Mutating a nanobody against a HEAT repeat protein

The target was a HEAT repeat domain-containing protein from the FCB group.

Target sequence: MDNNELIQLIRDKQWDDVIENILSCDDNEVFKFALSQKDCPEIIILDLWQALDPDVRILVAKHPNTPMSVLKSMVHSDNDPKVRRIASKSYHMRRRSD

Starting nanobody, numbered sequentially like the target: QVQLQESGGGLVQPGGSLRLSCAASGFTFSDYSMRWYRQAPGEEREFVAFINKDGDVTNYADSVKGRFTISRDNGKNTLYLQMNSLKPEDTAVYFCVAGRIGEPQSWGQGTQVTVSS

The two are predicted to dock like this:
């Protein structure tokens, strides 16, 4: 499946098809576009949170659907200091909202 | 070639336990995140559990939280699912699934779990 087809599936909210295909796409712009959607499923976030590009991981750290366990791991273990800082902010903000 | 072989399924009474295994070969297991999915007859596939490549992050479907535990042994190239307090609604074929960015997901053949009196 080519990258433009994946972008269109995301626009059309066809998340079941996106879930099946997004890993075979090695394109950070597709990943960033998926993570820019407020309704991006948790399962896609679980696929993408250890992406090599720190800008992808920053979007994971900011996303409202990112699991708390992922944020905690990013705070402790992410190699990029900006990712760690943003994950820490998100983690503490969500704990206050509980 | 990514190869995944599930085992450990069977017939069990409600309240019982099973441990599923997934033997992996043909790839560097420790580079992959792993999942369990299940599919009951006439139903769509359902996410069950996730574990990242290092084993320090797990995630579960709400329907199995507190009853199922995903784990991995990267030294033995094996994924596990410990299933406790089994219910009839857990009856399904269980699939292990391997994922890494840049590759299509790879699926095992599945193992049948049946929870029935």
């Amino acid at each position: 499946m080519d990258n433009n087809e994946l972008i269109q599936l995301i626009r059309d909210k066809q998340w079941d098809d996106v879930i099946e295909n997004i890993l075979s796409c090695d394109d950070n712009e597709v990943f960033k576009f998926a993570l820019s959607q407020k309704d991006c499923p948790e399962i896609i976030i679980l696929d993408l949170w250890q992406a090599l590009d720190p800008d992808v991981r920053i979007l994971v750290a900011k996303h409202p659907n990112t699991p708390m366990s992922v944020l905690k791991s990013m705070v402790h273990s992410d190699n990029d200091p900006k990712v760690r800082r943003i994950a820490s902010k998100s983690y503490h903000m969500r704990r206050r909202s509980d | 070639q990514v190869q995944l072989q599930e085992s450990g399924g069977g017939l069990v009474q409600p309240g019982g336990s099973l441990r599923l295994s997934c033997a992996a070969s043909g790839f560097t297991f420790s580079d992959y995140s792993m999942r369990w999915y299940r599919q009951a007859p006439g139903e769509e596939r359902e996410f069950v559990a996730f574990i990242n490549k290092d084993g320090d992050v797990t995630n579960y479907a709400d329907s199995v939280k507190g009853r199922f535990t995903i784990s991995r042994d990267n030294g033995k190239n094996t994924l596990y699912l410990q299933m406790n307090s089994l219910k009839p609604e857990d009856t399904a074929v269980y699939f292990c699934v391997a994922g890494r960015i840049g590759e299509p997901q790879s699926w095992g053949q599945g193992t049948q779990v049946t929870v029935s009196s």

All structures and effects on binding were computed rather than measured.

The first variant, Lys53Tyr in the nanobody's CDR2, was predicted to weaken binding. Lys53 had only grazed the target's Gln50, whereas the tyrosine rested against it. However, the binder's Asp56 lost its hydrogen bond to target Ser73, which may have outweighed the added packing.

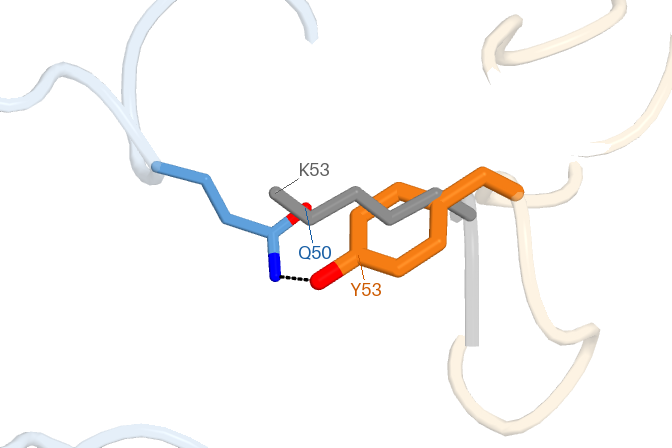
Lys53Tyr beside target Gln50, with the old side chain in gray, the new one in orange and the target in blue. In every panel, a dashed line is a polar contact in that particular model; only those that persist from model to model count as bonds in the text.

Phe50Gly, also in CDR2, sharply weakened predicted binding. The phenylalanine had lain against target Leu46, and without it the nanobody could not be placed reliably. Glycine has no side chain, so the likely cost was leaving a hydrophobic patch uncovered.

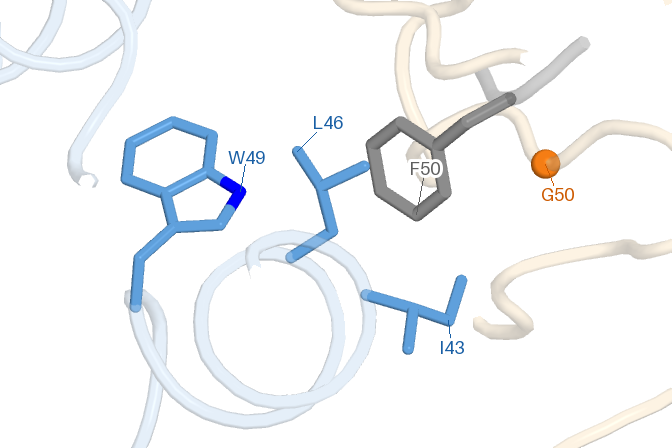
Phe50Gly with target Ile43, Leu46 and Trp49.

In CDR3, Gly102His was predicted to weaken binding greatly. Gly102 had formed a backbone-to-backbone hydrogen bond with target Leu23, and the variant gave no trustworthy complex. Such a close approach may leave little room for a side chain, or need a conformation that glycine adopts easily.

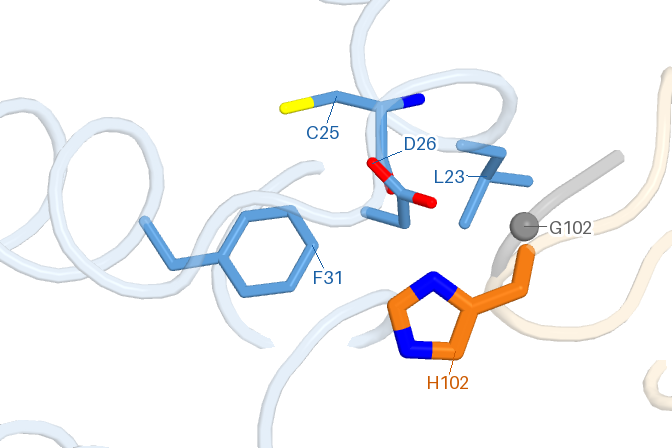
Gly102His with target Leu23, Cys25, Asp26 and Phe31.

Pairing Lys53Tyr with Glu103Phe in CDR3 strengthened predicted binding, and this variant replaced the starting design as the incumbent. Tyr53 now hydrogen-bonded to target Gln50 as well as packing there, although the binder's Asp56 again lost its bond to target Ser73. Since Lys53Tyr alone had been unfavorable, Glu103Phe appeared to make the difference. Position 103 simply kept its backbone bond to target Leu23, so the benefit may have come from removing a negative charge near an acidic target.

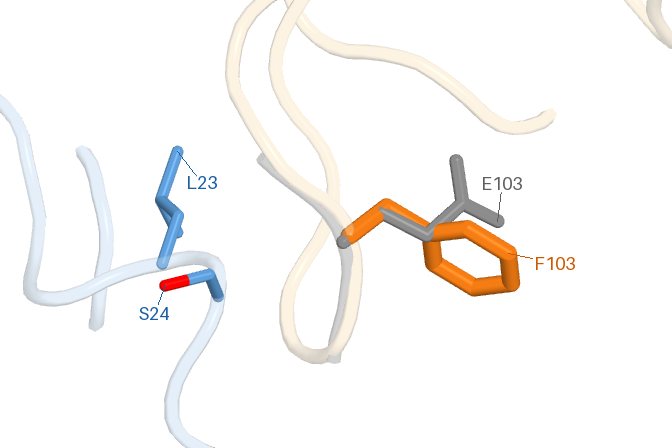
Glu103Phe with target Leu23 and Ser24.

Modelled binding weakened with Asn59Gly in CDR2. The asparagine had hydrogen-bonded to target Glu42 and sat against Leu46 and Pro67. Glycine hardly reached Glu42 or Leu46, so both polar and packing contributions were probably lost.

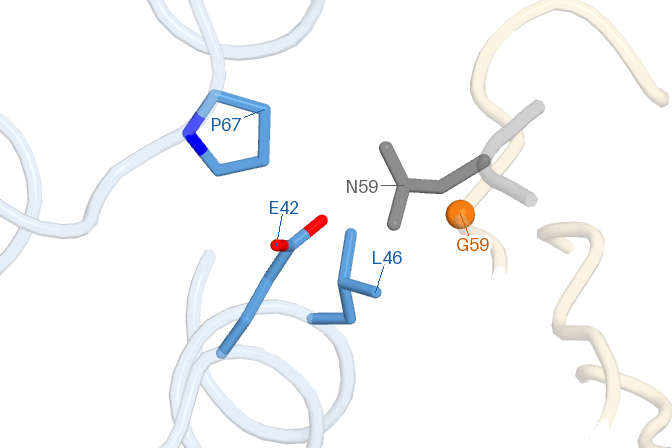
Asn59Gly with target Glu42, Leu46 and Pro67.

The CDR1 mutation Arg35Gln was predicted to weaken binding severely. Arg35 had leaned on target Ile43 and formed a salt bridge with Asp47, which the shorter, neutral glutamine cannot do. No dependable binding arrangement emerged, suggesting that the charge pair helped anchor the nanobody.

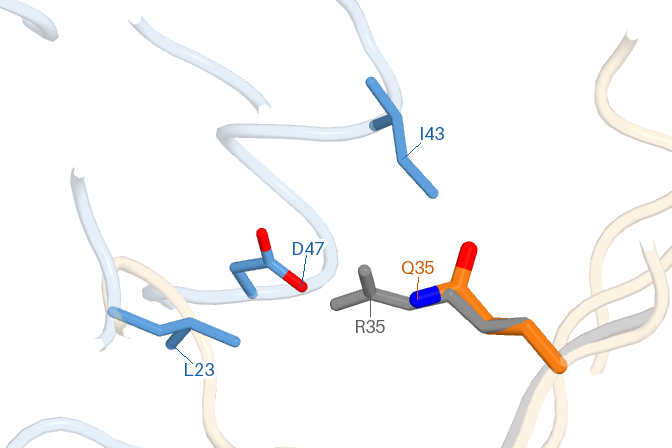
Arg35Gln, laid onto the earlier design's pose, with target Leu23, Ile43 and Asp47.

Arg100Gly in CDR3 left predicted binding much weaker and the nanobody's placement uncertain. Arg100 had only brushed target Leu23, so its contacts did not explain the result. Glycine may have loosened the loop, or the positive charge may have mattered at longer range.

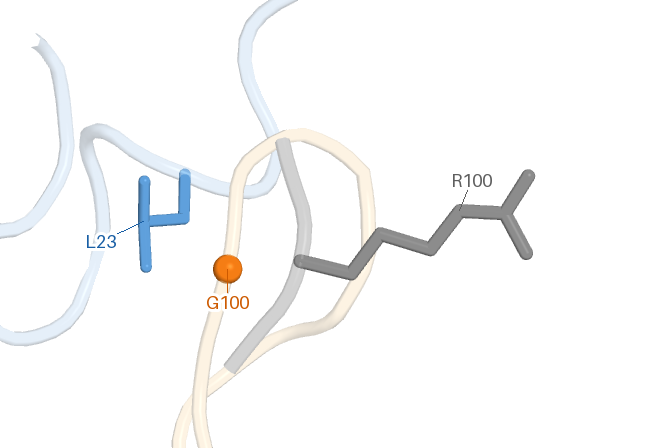
Arg100Gly with target Leu23.

Back in CDR2, Asn59Arg was predicted to weaken binding. Arginine turned the hydrogen bond with target Glu42 into a salt bridge and kept the packing against Leu46 and Pro67, but the binder's neighboring Thr58 lost its backbone hydrogen bond to target Ser69. Fitting the longer side chain may have displaced the strand, costing more than the charge pair returned.

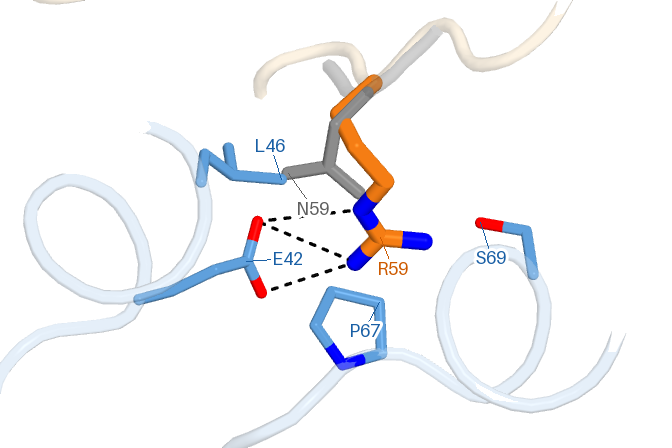
Asn59Arg with target Glu42, Leu46, Pro67 and Ser69.

Together, the CDR2 mutations Asn52Gln and Asn59Gly greatly weakened computed binding. Gln52 kept the contact with target Trp49 and added a hydrogen bond to Gln50, while the binder's Phe50 gained contact with target Ile43. Against that, Gly59 again gave up the asparagine's interactions, and binder Thr58 lost its bond to target Ser69. The drop exceeded that for Asn59Gly alone, so Gln52 seemed to add a cost in this setting despite its new bond.

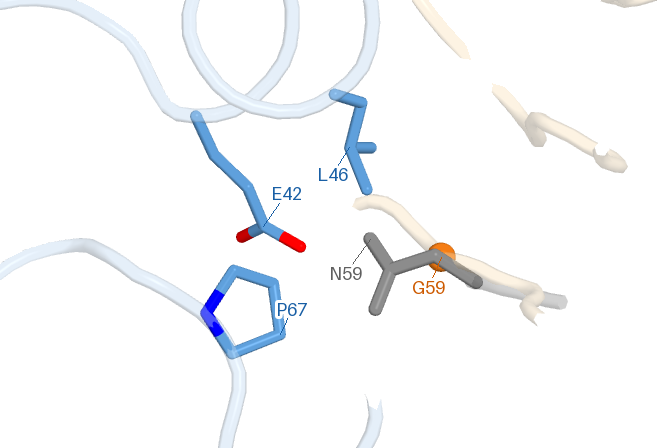
Asn59Gly in the double variant, with target Glu42, Leu46 and Pro67.

A variant carrying Asn52Lys and Asp56Gly, both in CDR2, was expected to bind far more weakly. Asn52 had rested on target Trp49, while Asp56 by then only skimmed target Ser73. The new complex was too uncertain to interpret, and the effect of a long, charged lysine could not be separated from that of a flexible glycine.

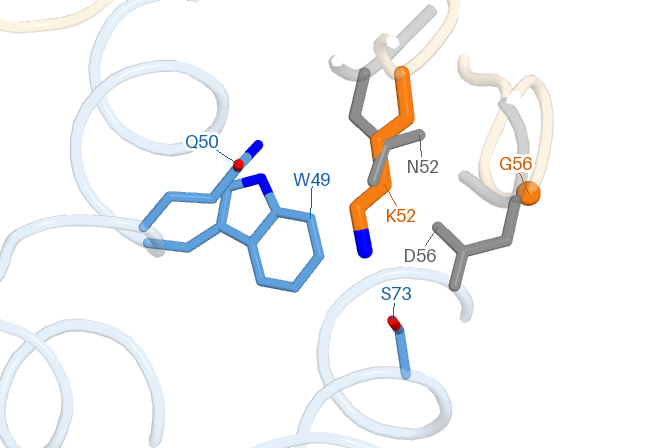
Asn52Lys and Asp56Gly with target Trp49, Gln50 and Ser73.

Val57Ile in CDR2 with Ile101Leu in CDR3 was predicted to weaken binding. Ile57 stayed on target Trp49 and also reached Val70. Leu101 retained target Leu23, Phe31 and Ala51 but lost Leu48. Elsewhere, binder Asn52 came off target Trp49, and binder Thr58 lost its bond to target Ser69. Shape evidently mattered as well as hydrophobicity, though neither mutation could be blamed individually.

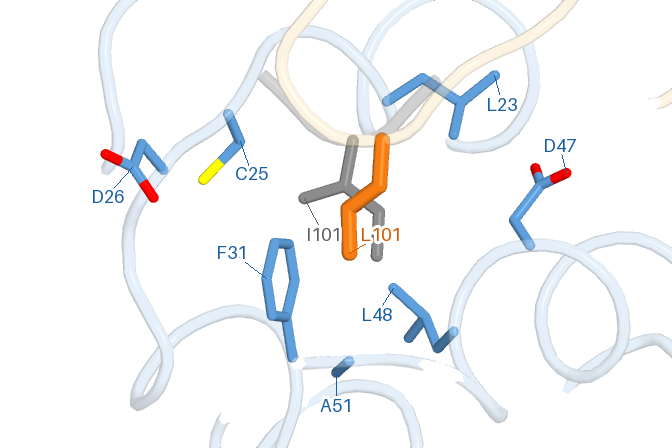
Ile101Leu with nearby target residues, including Leu23, Phe31, Leu48 and Ala51.

Gln105Arg in CDR3 was predicted to strengthen binding and was carried into the incumbent. The glutamine had made only glancing contact with target Ile19, Glu20, Leu23 and Asp47. Arginine packed against Ile19 and Leu23, hydrogen-bonded to the Ile19 backbone and formed a salt bridge with Asp47. Its long aliphatic stem and charged tip apparently suited a hydrophobic patch bordered by an acid, enough to offset the loss of binder Tyr53's hydrogen bond to target Gln50.

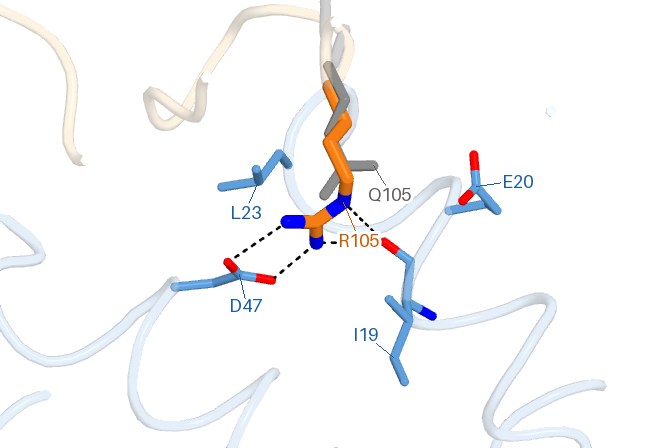
Gln105Arg with target Ile19, Glu20, Leu23 and Asp47.

With Arg100Gln and Gly102Glu in CDR3, predicted binding became much weaker. Position 100 still only grazed target Leu23. Glu102 preserved the backbone bond to that leucine but pressed against target Asp26, bringing like charges together, and the binder's framework Arg45 lost a salt bridge with target Glu20. Repulsion was a plausible cause, although removing Arg100 could also have contributed.

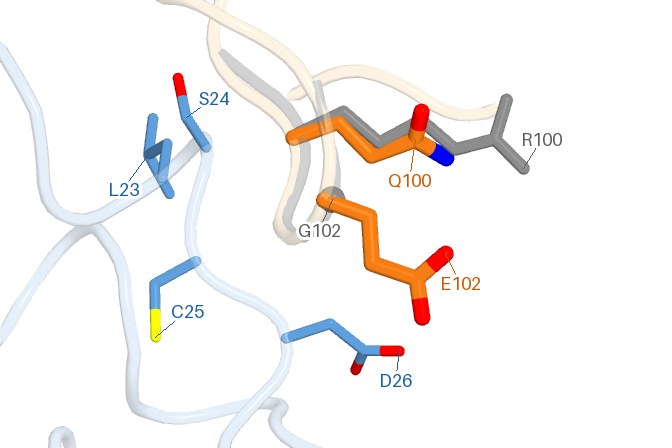
Gly102Glu and Arg100Gln with target Leu23, Ser24, Cys25 and Asp26.

Phe50Tyr in CDR2 strengthened modelled binding, giving a new incumbent. The ring remained on target Leu46, and the tyrosine added a hydrogen bond to Trp49. The binder's Val57 also gained contact with target Val70, while its Arg45 lost the salt bridge to target Glu20. Unlike glycine at this position, tyrosine probably helped by keeping the aromatic packing while supplying a polar group.

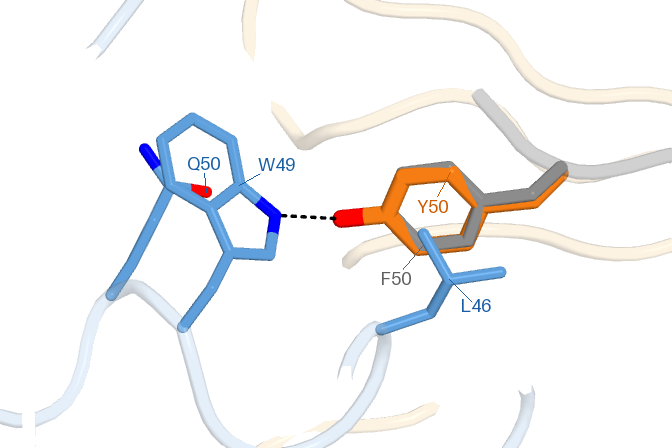
Phe50Tyr with target Leu46, Trp49 and Gln50.

Arg100Pro plus Phe103Leu in CDR3 was predicted to weaken binding drastically. Arg100 had lightly touched target Leu23 and Phe103 had bonded to its backbone, but the variant yielded no reliable pose for comparison. Proline may have distorted the loop, though its effect was not isolated.

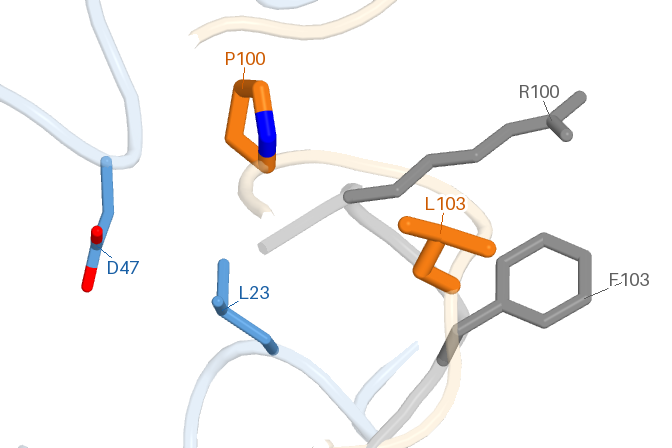
Arg100Pro and Phe103Leu with target Leu23 and Asp47.

Tyr53Asn in CDR2 left predicted binding essentially unchanged, and the incumbent stayed. Asparagine scarcely reached target Gln50, where the tyrosine had packed, so that contact seemed to be worth little.

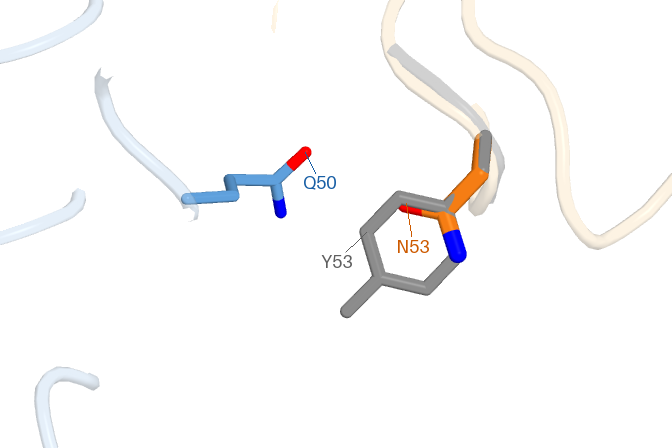
Tyr53Asn with target Gln50.

Phe103Tyr and Pro104His in CDR3 made no appreciable difference to predicted binding and were not kept. Position 103 lost its backbone bond to target Leu23, while His104 settled against target Ser24, which the proline had only brushed. The loss and gain may have cancelled.

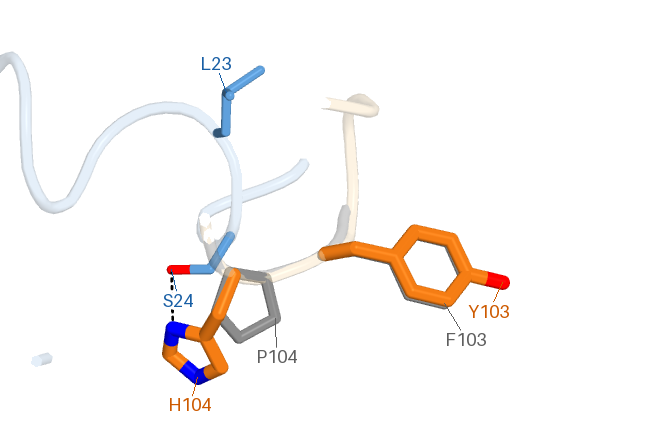
Phe103Tyr and Pro104His with target Leu23 and Ser24.

The best design overall carried Phe50Tyr, Lys53Tyr, Glu103Phe and Gln105Arg. It was predicted to bind far more strongly than the starting nanobody, with a confidently modelled interface.

Final sequence: QVQLQESGGGLVQPGGSLRLSCAASGFTFSDYSMRWYRQAPGEEREFVAYINYDGDVTNYADSVKGRFTISRDNGKNTLYLQMNSLKPEDTAVYFCVAGRIGFPRSWGQGTQVTVSS

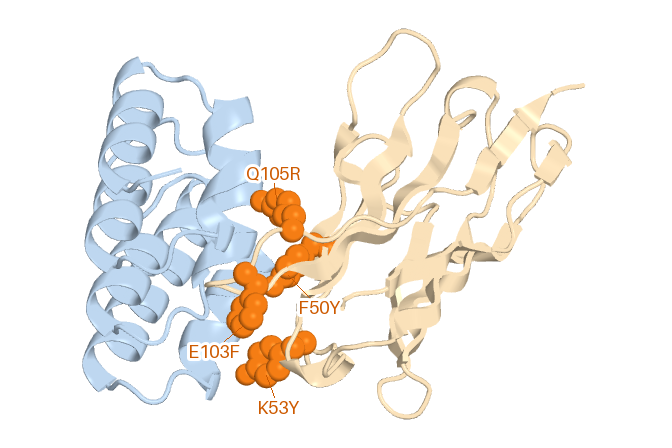
The whole final complex, with the target in pale blue, the binder in pale orange and the side chains that differ from the start as orange spheres.

Against this target, the predictions favored arginines at binder positions 35 and 105, both paired with target Asp47. In CDR2 they favored an aromatic ring at 50, preferably tyrosine, to cover target Leu46 and bond to Trp49, and asparagine at 59 to meet target Glu42 while preserving the neighboring backbone bond to Ser69. The binder's Asn52 and Val57 were best left against target Trp49, whereas position 53 accepted tyrosine or asparagine.

In CDR3, the preferred pattern was Ile101 against target Phe31, Leu48 and Ala51, followed by glycine at 102 against the backbone of target Leu23 and an uncharged aromatic residue at 103. Arg100 also appeared worth keeping despite its slight contact, since every variant that replaced it fared much worse. The predictions argued against acidic residues near target Asp26, against trimming interface side chains to glycine, and against gaining a local contact at the expense of nearby hydrogen bonds along CDR2 without a compensating benefit.